An acidic protein surface poses an awkward chemical problem. Carboxylates are well solvated, so a binder has to repay the cost of stripping their water while also fitting the nonpolar side chains between them. The site here is a glutamate-rich stretch of helix and loop on a bacterial PqqD family chaperone from lasso peptide biosynthesis.

Target: MTRKLAIYQASNVVAVKDQVSSDLEGESVILHLKSGTYYGLNDVGASIWNLIQEPKKVSELREAILEEYEVEPEQCEREILELLQQLAAKELIEVKNEAVV

Starting antibody Fv: VH: QVQLVQSGAEVKKPGASVKVSCKASGYTFPDYPIHWVRQAPGQGLEWMGRIIPSVNHIKYAPRLQDRVTMTRDTSTSTVYMELSSLRSEDTAVYYCARSPPRDGGTLDYWGQGTTVTVSS VL: DVVMTQSPLSLPVTLGQPASISCKSSQSLLNRYGYISLNWFQQRPGQSPRRLIYEISKRDSGVPDRFSGSGSGTDFTLKISRVEAEDVGVYYCMQKLNGRITFGQGTRLEIK

Modelled complex:
């Protein structure tokens, strides 16, 4: 059973410290130090990964990706959230939802 | 009206660094990427990189990434490009140019250019 | 990186005659979402570049309709239907793919 984390436009995300990553032909490869497993990211995923080496709001990721790549906004949002869910499930990111309503 | 106004001409010796400024006005500065493009005398255009001021997201041309640094100051609507370890082949006119948010193209407004001369 | 190759590099044209400039990319410019960012710029003597065409064929505001762009995949063309004296300058194609930009070498258009 995979629990879906609540991730919103206002959520803050950041890469965990227990990993190393490198670029490979415009893509990224991540080694999760705790699990010892590798994860691959395509070009858009690599851009998101580089952005979240420091804390970012999901809305900031969306604006950066829309500016960098030609893509429809709804598709962009969908793909960002899907990737963040995958990274969260693999314990590669921290997600912080503030109590601010 | 959109304007990009660059700092004045520079003369440098090999091995020095140069920092060129580009001040934006007439639009919402943080929302638009700023690119740097240079042109050596009698040569074509070479893209150096770009910065997205709102999130400080920078991408450098691979050929230059070891020597170029881009920064911004949102309080003054200004971006900077610094090129280190200058060589004679870095003699060029350096342009800043803006990228529009969603028209599928880029570099819609250009600065006036900054001439940098590197001579021994 | 993607290499953009223009031909010809020098284009002398009789006033009032058509001109055509080719630009070829070293790889497809189609991104994963089905878009191509291929642009054309004009640089008149002593001036900063000016965008003419974006998204292959869309004219920028204020660009005369004698300028047209076309192409697909890796092969792109800028056409000027009737060259005027004010068209003298250097023309560049430019691609953007995955946030990176490369220019063609430039085509110098001159009136002969």
């Amino acid at each position: 059973m995979t629990r879906k984390l609540a991730i919103y436009q206002a959520s803050n995300v950041v890469a965990v410290k227990d990993q190393v990553s490198s670029d490979l032909e415009g893509e990224s490869v991540i080694l999760h130090l705790k699990s010892g497993t590798y994860y691959g990211l395509n070009d858009v995923g690599a851009s998101i990964w580089n952005l979240i080496q420091e804390p970012k709001k999901v809305s900031e990721l969306r604006e950066a990706i829309l500016e960098e790549y030609e893509v429809e906004p709804e598709q962009c949002e969908r793909e960002i959230l899907e990737l963040l869910q995958q990274l969260a499930a693999k314990e590669l990111i921290e997600v912080k939802n503030e109590a601010v309503v | 009206q959109v304007q990009l106004v660059q700092s004045g001409a520079e003369v440098k010796k090999p091995g020095a660094s140069v920092k060129v400024s580009c001040k934006a006005s007439g639009y919402t500065f943080p929302d638009y990427p700023i690119h740097w493009v240079r042109q050596a005398p009698g040569q074509g255009l070479e893209w150096m990189g770009r910065i997205i001021p709102s999130v400080n997201h920078i991408k450098y041309a691979p050929r230059l990434q070891d020597r170029v640094t881009m920064t911004r100051d949102t309080s003054t609507s200004t971006v900077y490009m610094e090129l280190s370890s200058l060589r004679s082949e870095d003699t060029a006119v350096y342009y800043c140019a803006r990228s529009p948010p969603r028209d599928g193209g880029t570099l819609d407004y250009w600065g006036q250019g900054t001439t940098v001369t590197v001579s021994s | 990186d993607v290499v953009m190759t223009q031909s010809p590099l020098s284009l002398p044209v009789t006033l009032g005659q058509p001109a055509s400039i080719s630009c070829k990319s070293s790889q497809s410019l189609l991104n994963r979402y089905g878009y191509i960012s291929l642009n054309w710029f004009q640089q008149r003597p002593g001036q900063s570049p000016r965008r003419l065409i974006y998204e292959i064929s869309k004219r920028d505001s204020g660009v005369p309709d004698r300028f047209s762009g076309s192409g697909s995949g890796t092969d792109f063309t800028l056409k000027i239907s009737r060259v005027e004296a004010e068209d003298v300058g250097v023309y560049y194609c430019m691609q953007k793919l995955n946030g990176r930009i490369t220019f063609g070498q430039g085509t110098r258009l001159e009136i002969k």

HC and LC mark the binder's heavy and light chains, each numbered sequentially. All structures and outcomes are computed rather than measured, so they may be mistaken.

## Trial 1: HC Gly104Val/LC Arg32Tyr

HC Gly104 only grazes target Glu70, while LC Arg32 forms a salt bridge with target Asp43. The doubly changed binder is predicted to grip far less tightly than the starting design, which remains the parent sequence. No reliable pose emerges. Losing the ion pair and crowding the HC loop could both contribute.

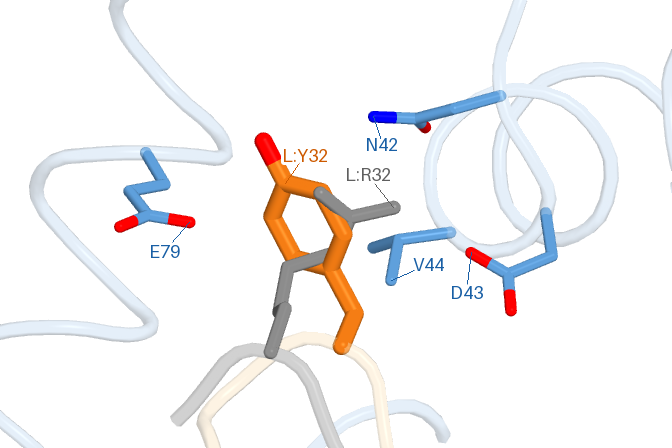
LC Arg32Tyr, with the old side chain gray, the new one orange, and target Asn42, Asp43, Val44 and Glu79 blue. These views use one predicted model apiece and draw its polar contacts as dashes; only those that persist from model to model count as bonds in the text.

## Trial 2: HC Arg50Tyr/LC Lys96Asn

HC Arg50 pairs with target Glu68, and LC Lys96 pairs with target Glu70 while hydrogen bonding to the Glu67 backbone. On this prediction, the changes would make binding weaker. The geometry is uncertain, but removing two positive charges probably leaves those glutamates poorly compensated.

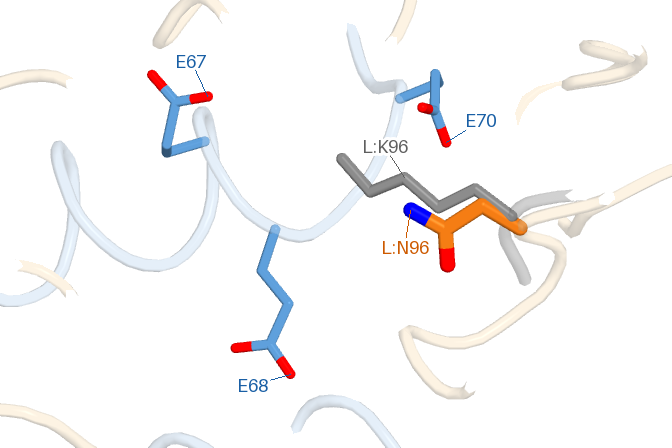
LC Lys96Asn, overlaid on the parent pose, beside target Glu67, Glu68 and Glu70.

## Trial 3: LC Ser37Leu

LC Ser37, in CDR-L1, just reaches target Glu70. Leucine here disfavors binding in the model. There is no dependable structure, though a larger, greasy side chain plausibly fits badly beside that carboxylate.

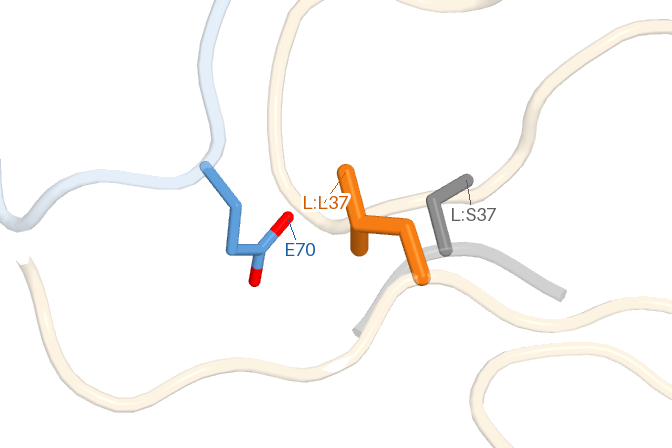
LC Ser37Leu beside target Glu70.

## Trial 4: HC His57Trp

HC His57, in CDR-H2, rests against target Leu51 and hydrogen bonds to Glu68. With tryptophan, predicted binding is enhanced, and this becomes the parent sequence. The indole spreads across target Ser47, Leu51, Ala64 and Glu68, and HC Val55 now reaches target Lys56. Covering this partly nonpolar helical patch apparently outweighs losing the hydrogen bond and some packing elsewhere.

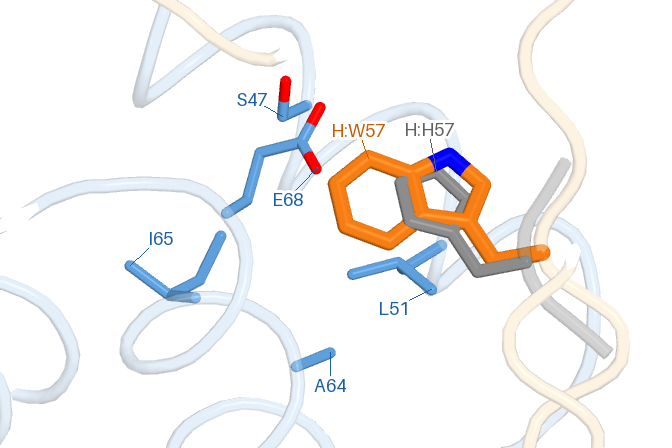
HC His57Trp among target Ser47, Leu51, Ala64, Ile65 and Glu68.

## Trial 5: HC Trp57Asp

Aspartate replaces the indole covering that patch. One would expect this variant to bind more weakly than the parent sequence. Of the old packing, only the contact with target Leu51 survives, and the new carboxylate sits near target Glu68. Reduced burial and charge repulsion are the likely costs, and tryptophan stays.

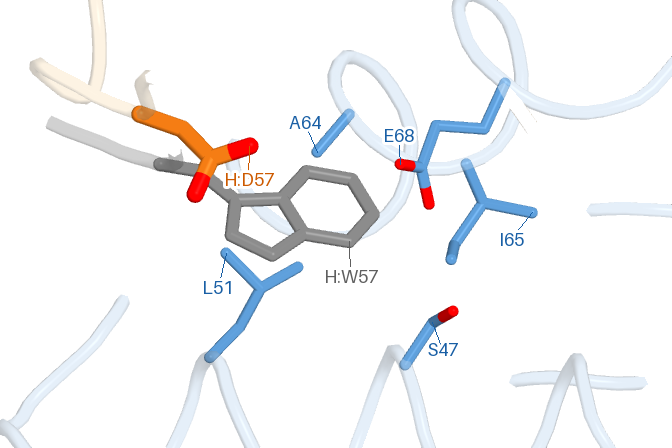
HC Trp57Asp with target Ser47, Leu51, Ala64, Ile65 and Glu68.

## Trial 6: HC Ser99Phe/LC Gly99Lys

These small CDR3 residues lightly brush target Glu67 and Glu68, respectively. The changes seem to hurt predicted binding badly, and no convincing complex forms. Lysine might look suited to an acidic neighbor, but one or both positions may lack room for a large side chain.

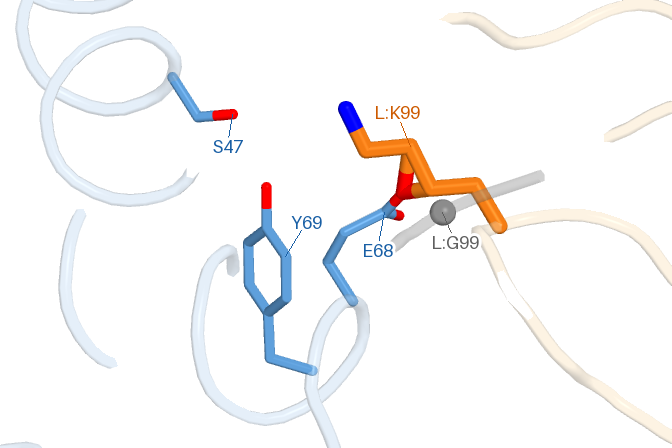
LC Gly99Lys near target Ser47, Glu68 and Tyr69.

## Trial 7: HC Lys59Ile/LC Tyr33Ser

HC Lys59 forms a salt bridge with target Glu68. LC Tyr33 lies against target Val44, Val71 and Gln75 and hydrogen bonds to Glu79. This form of the binder is computed to hold the target far less tightly. Its pose is unresolved, and the loss could reflect the missing charge, the missing ring or both.

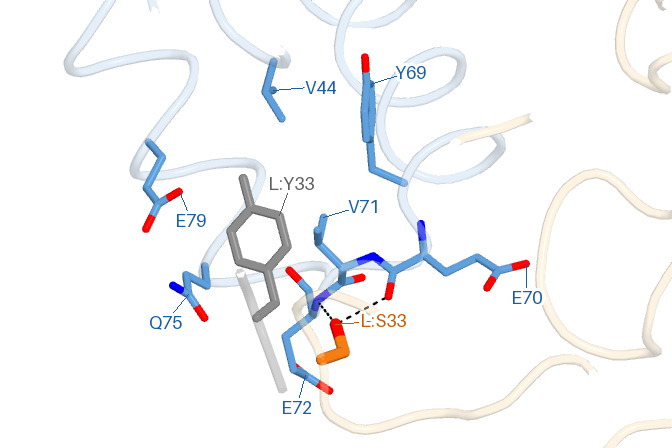
LC Tyr33Ser with target residues including Val44, Val71, Gln75 and Glu79.

## Trial 8: HC Pro33Ala/LC Gly99Ala

HC Pro33 sits against target Glu67, and LC Gly99 skims target Glu68. On this prediction, the two alanines would weaken binding. Both touch those glutamates, and HC Ala33 adds a backbone hydrogen bond. However, target Glu70 loses its salt bridge to LC Lys96 and ends up near LC Glu55. That poorer charge environment may explain the result.

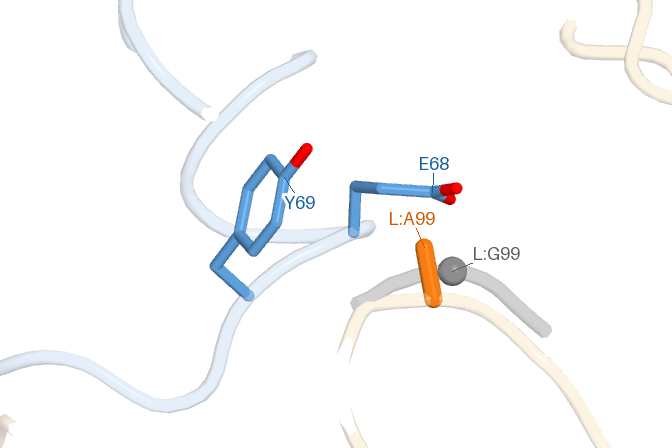
LC Gly99Ala beside target Glu68 and Tyr69.

## Trial 9: HC Pro30Thr/HC Pro33Ala

Of these CDR-H1 prolines, Pro30 makes no lasting contact and Pro33 touches target Glu67. Replacing both favors binding in the model, and both changes enter the parent sequence. Ala33 still touches Glu67 and Thr30 gains no partner, so contacts do not explain the improvement. LC Gly99Ala now looks the likelier culprit in trial 8, though it is not tested alone.

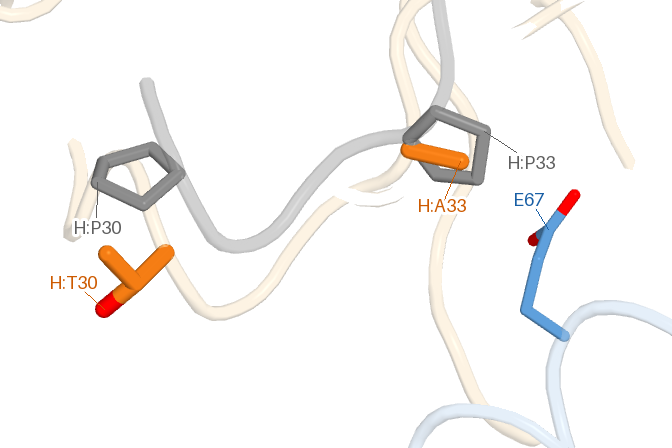
HC Pro30Thr/HC Pro33Ala with target Glu67.

## Trial 10: LC Arg32Ser/LC Tyr35Lys

LC Arg32 pairs with target Asp43, while LC Tyr35 lies along target Glu70, Val71 and Glu72, hydrogen bonding to the last. In this mutant, predicted binding is sharply diminished. No trustworthy pose results, although net charge is unchanged, which suggests that charge placement or ring packing matters more.

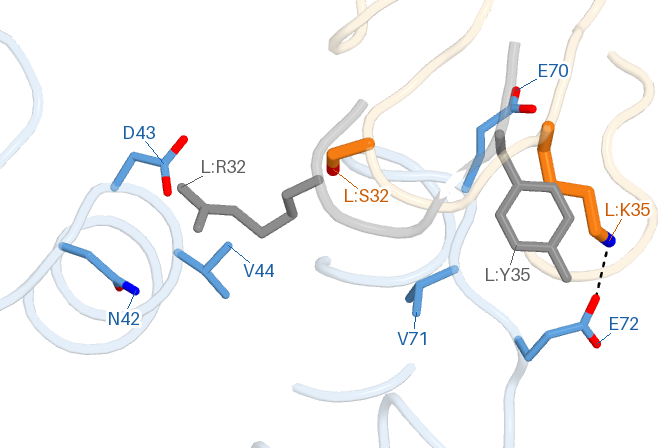
LC Arg32Ser/LC Tyr35Lys with target Asn42 to Val44 and Glu70 to Glu72.

## Trial 11: LC Asn31Lys/LC Lys96Arg

LC Asn31 hydrogen bonds to the backbone of target Glu70, and LC Lys96 now pairs with target Glu67 and Glu70. One would expect the variant to bind far more weakly than the parent sequence. It cannot be placed confidently. Despite the added positive charge, the longer side chains may fail to fit this close polar network.

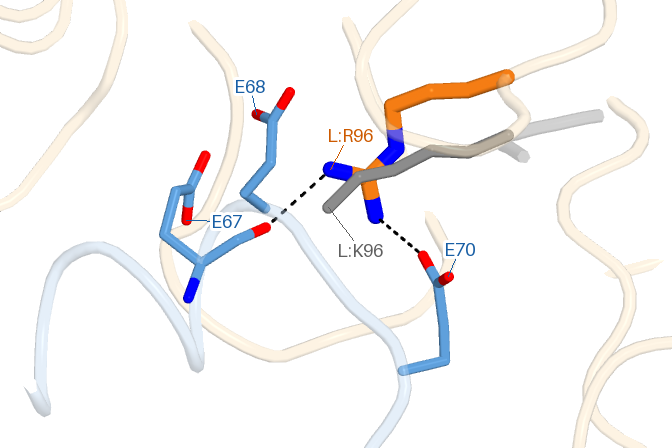
LC Lys96Arg near target Glu67, Glu68 and Glu70.

## Trial 12: HC Pro100Arg/LC Tyr35Phe

HC Pro100, in CDR-H3, hardly contacts target Glu67, while LC Tyr35 lines the target loop and offers its hydroxyl to Glu72. The changes seem to help predicted binding, and both carry forward. LC Phe35 keeps the packing without the hydrogen bond. HC Arg100 finds no steady partner, but HC Pro101, Ile52 and Val55 gain contacts with target Tyr69, Glu68 and Ala64, respectively. Loop adjustment or longer-range attraction could be responsible.

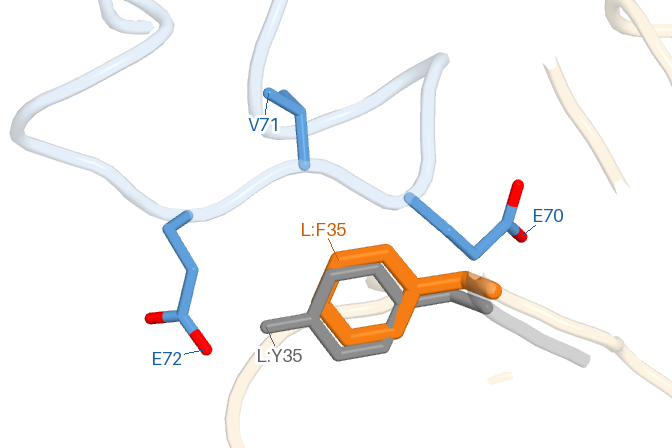
LC Tyr35Phe along target Glu70, Val71 and Glu72.

## Trial 13: HC Thr30Gln/LC Tyr33Arg

HC Thr30 at most grazes target Glu67, whereas LC Tyr33 covers target Val44, Val71 and Gln75. This form is predicted to grip much less tightly. LC Arg33 retains only Val71, HC Gln30 has no stable contact, and the packing gained in trial 12 disappears, though other HC contacts form. Arginine is probably a poor substitute for a ring against two valines, but its effect is not isolated.

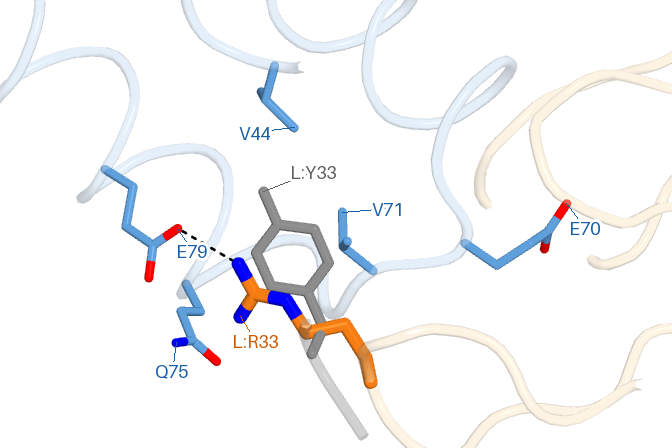
LC Tyr33Arg with target Val44, Glu70, Val71, Gln75 and Glu79.

## Trial 14: LC Tyr33Leu/LC Gly99Asn

Leucine replaces the ring over those same valines, and asparagine replaces the glycine bordering target Glu68. On this prediction, binding would be far weaker, with no settled pose. Leucine may not reproduce the flat aromatic surface, or asparagine may crowd CDR-L3.

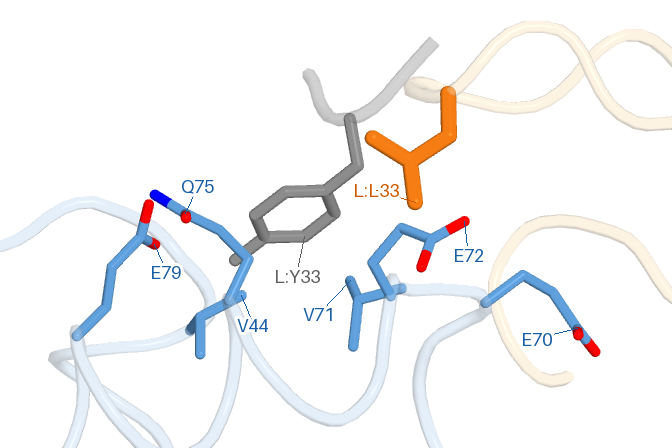
LC Tyr33Leu with target residues including Val44, Val71 and Gln75.

## Trial 15: LC Phe35Tyr

This returns the hydroxyl to the ring lying along target Glu70 to Glu72. Its influence on modelled binding is roughly neutral, and phenylalanine stays. The hydrogen bond to Glu72 returns, perhaps only repaying its desolvation cost. With the two rings nearly equivalent, HC Pro100Arg is the likely source of the gain in trial 12.

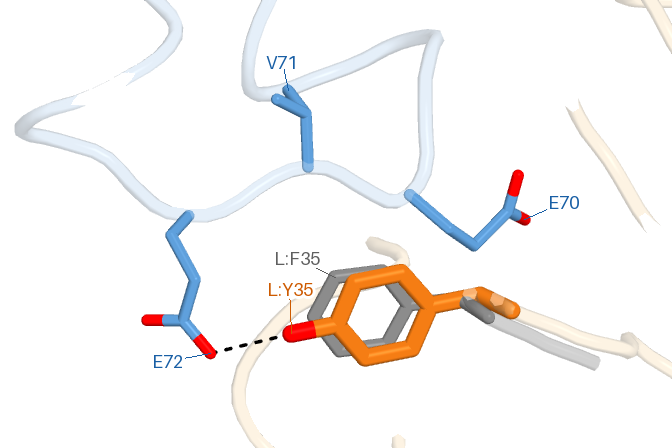
LC Phe35Tyr along target Glu70, Val71 and Glu72.

## What the predictions favor

The best design carries HC Pro30Thr/Pro33Ala/His57Trp/Pro100Arg and LC Tyr35Phe. It is predicted to bind far better than the start, with moderate confidence in the interface.

Final design: VH: QVQLVQSGAEVKKPGASVKVSCKASGYTFTDYAIHWVRQAPGQGLEWMGRIIPSVNWIKYAPRLQDRVTMTRDTSTSTVYMELSSLRSEDTAVYYCARSRPRDGGTLDYWGQGTTVTVSS VL: DVVMTQSPLSLPVTLGQPASISCKSSQSLLNRYGFISLNWFQQRPGQSPRRLIYEISKRDSGVPDRFSGSGSGTDFTLKISRVEAEDVGVYYCMQKLNGRITFGQGTRLEIK

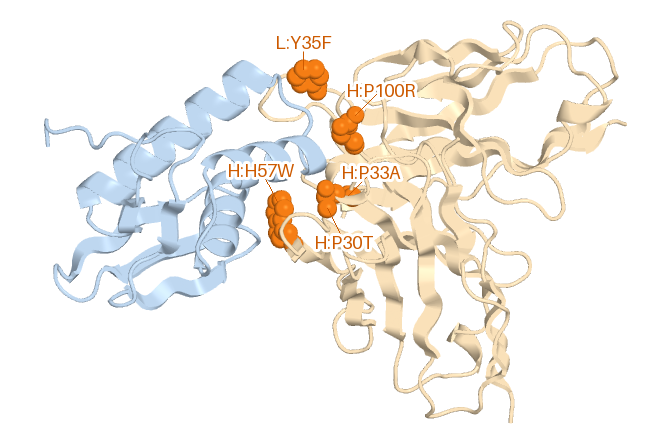
The final complex, with the target pale blue, the binder pale orange and the changed side chains as orange spheres.

The predictions favor precisely placed positive charges: HC Arg50 and Lys59 at target Glu68, LC Lys96 at target Glu70, and LC Arg32 at target Asp43, supported by the hydrogen bond from LC Asn31 to the Glu70 backbone. They also favor aromatic cover, with HC Trp57 over target Leu51 and Ala64, LC Tyr33 over target Val44 and Val71, and either phenylalanine or tyrosine at LC 35. Replacing the prolines at HC 30, 33 and 100 accompanies gains that appear indirect.

They argue against an acid at HC 57, removing salt bridges or rings, and enlarging HC Ser99, HC Gly104, LC Ser37 or LC Gly99. Extra positive charge is no guarantee of improvement. Much of this rests on paired changes, so the single changes at HC 57, LC 35 and LC 37 give the firmest guidance.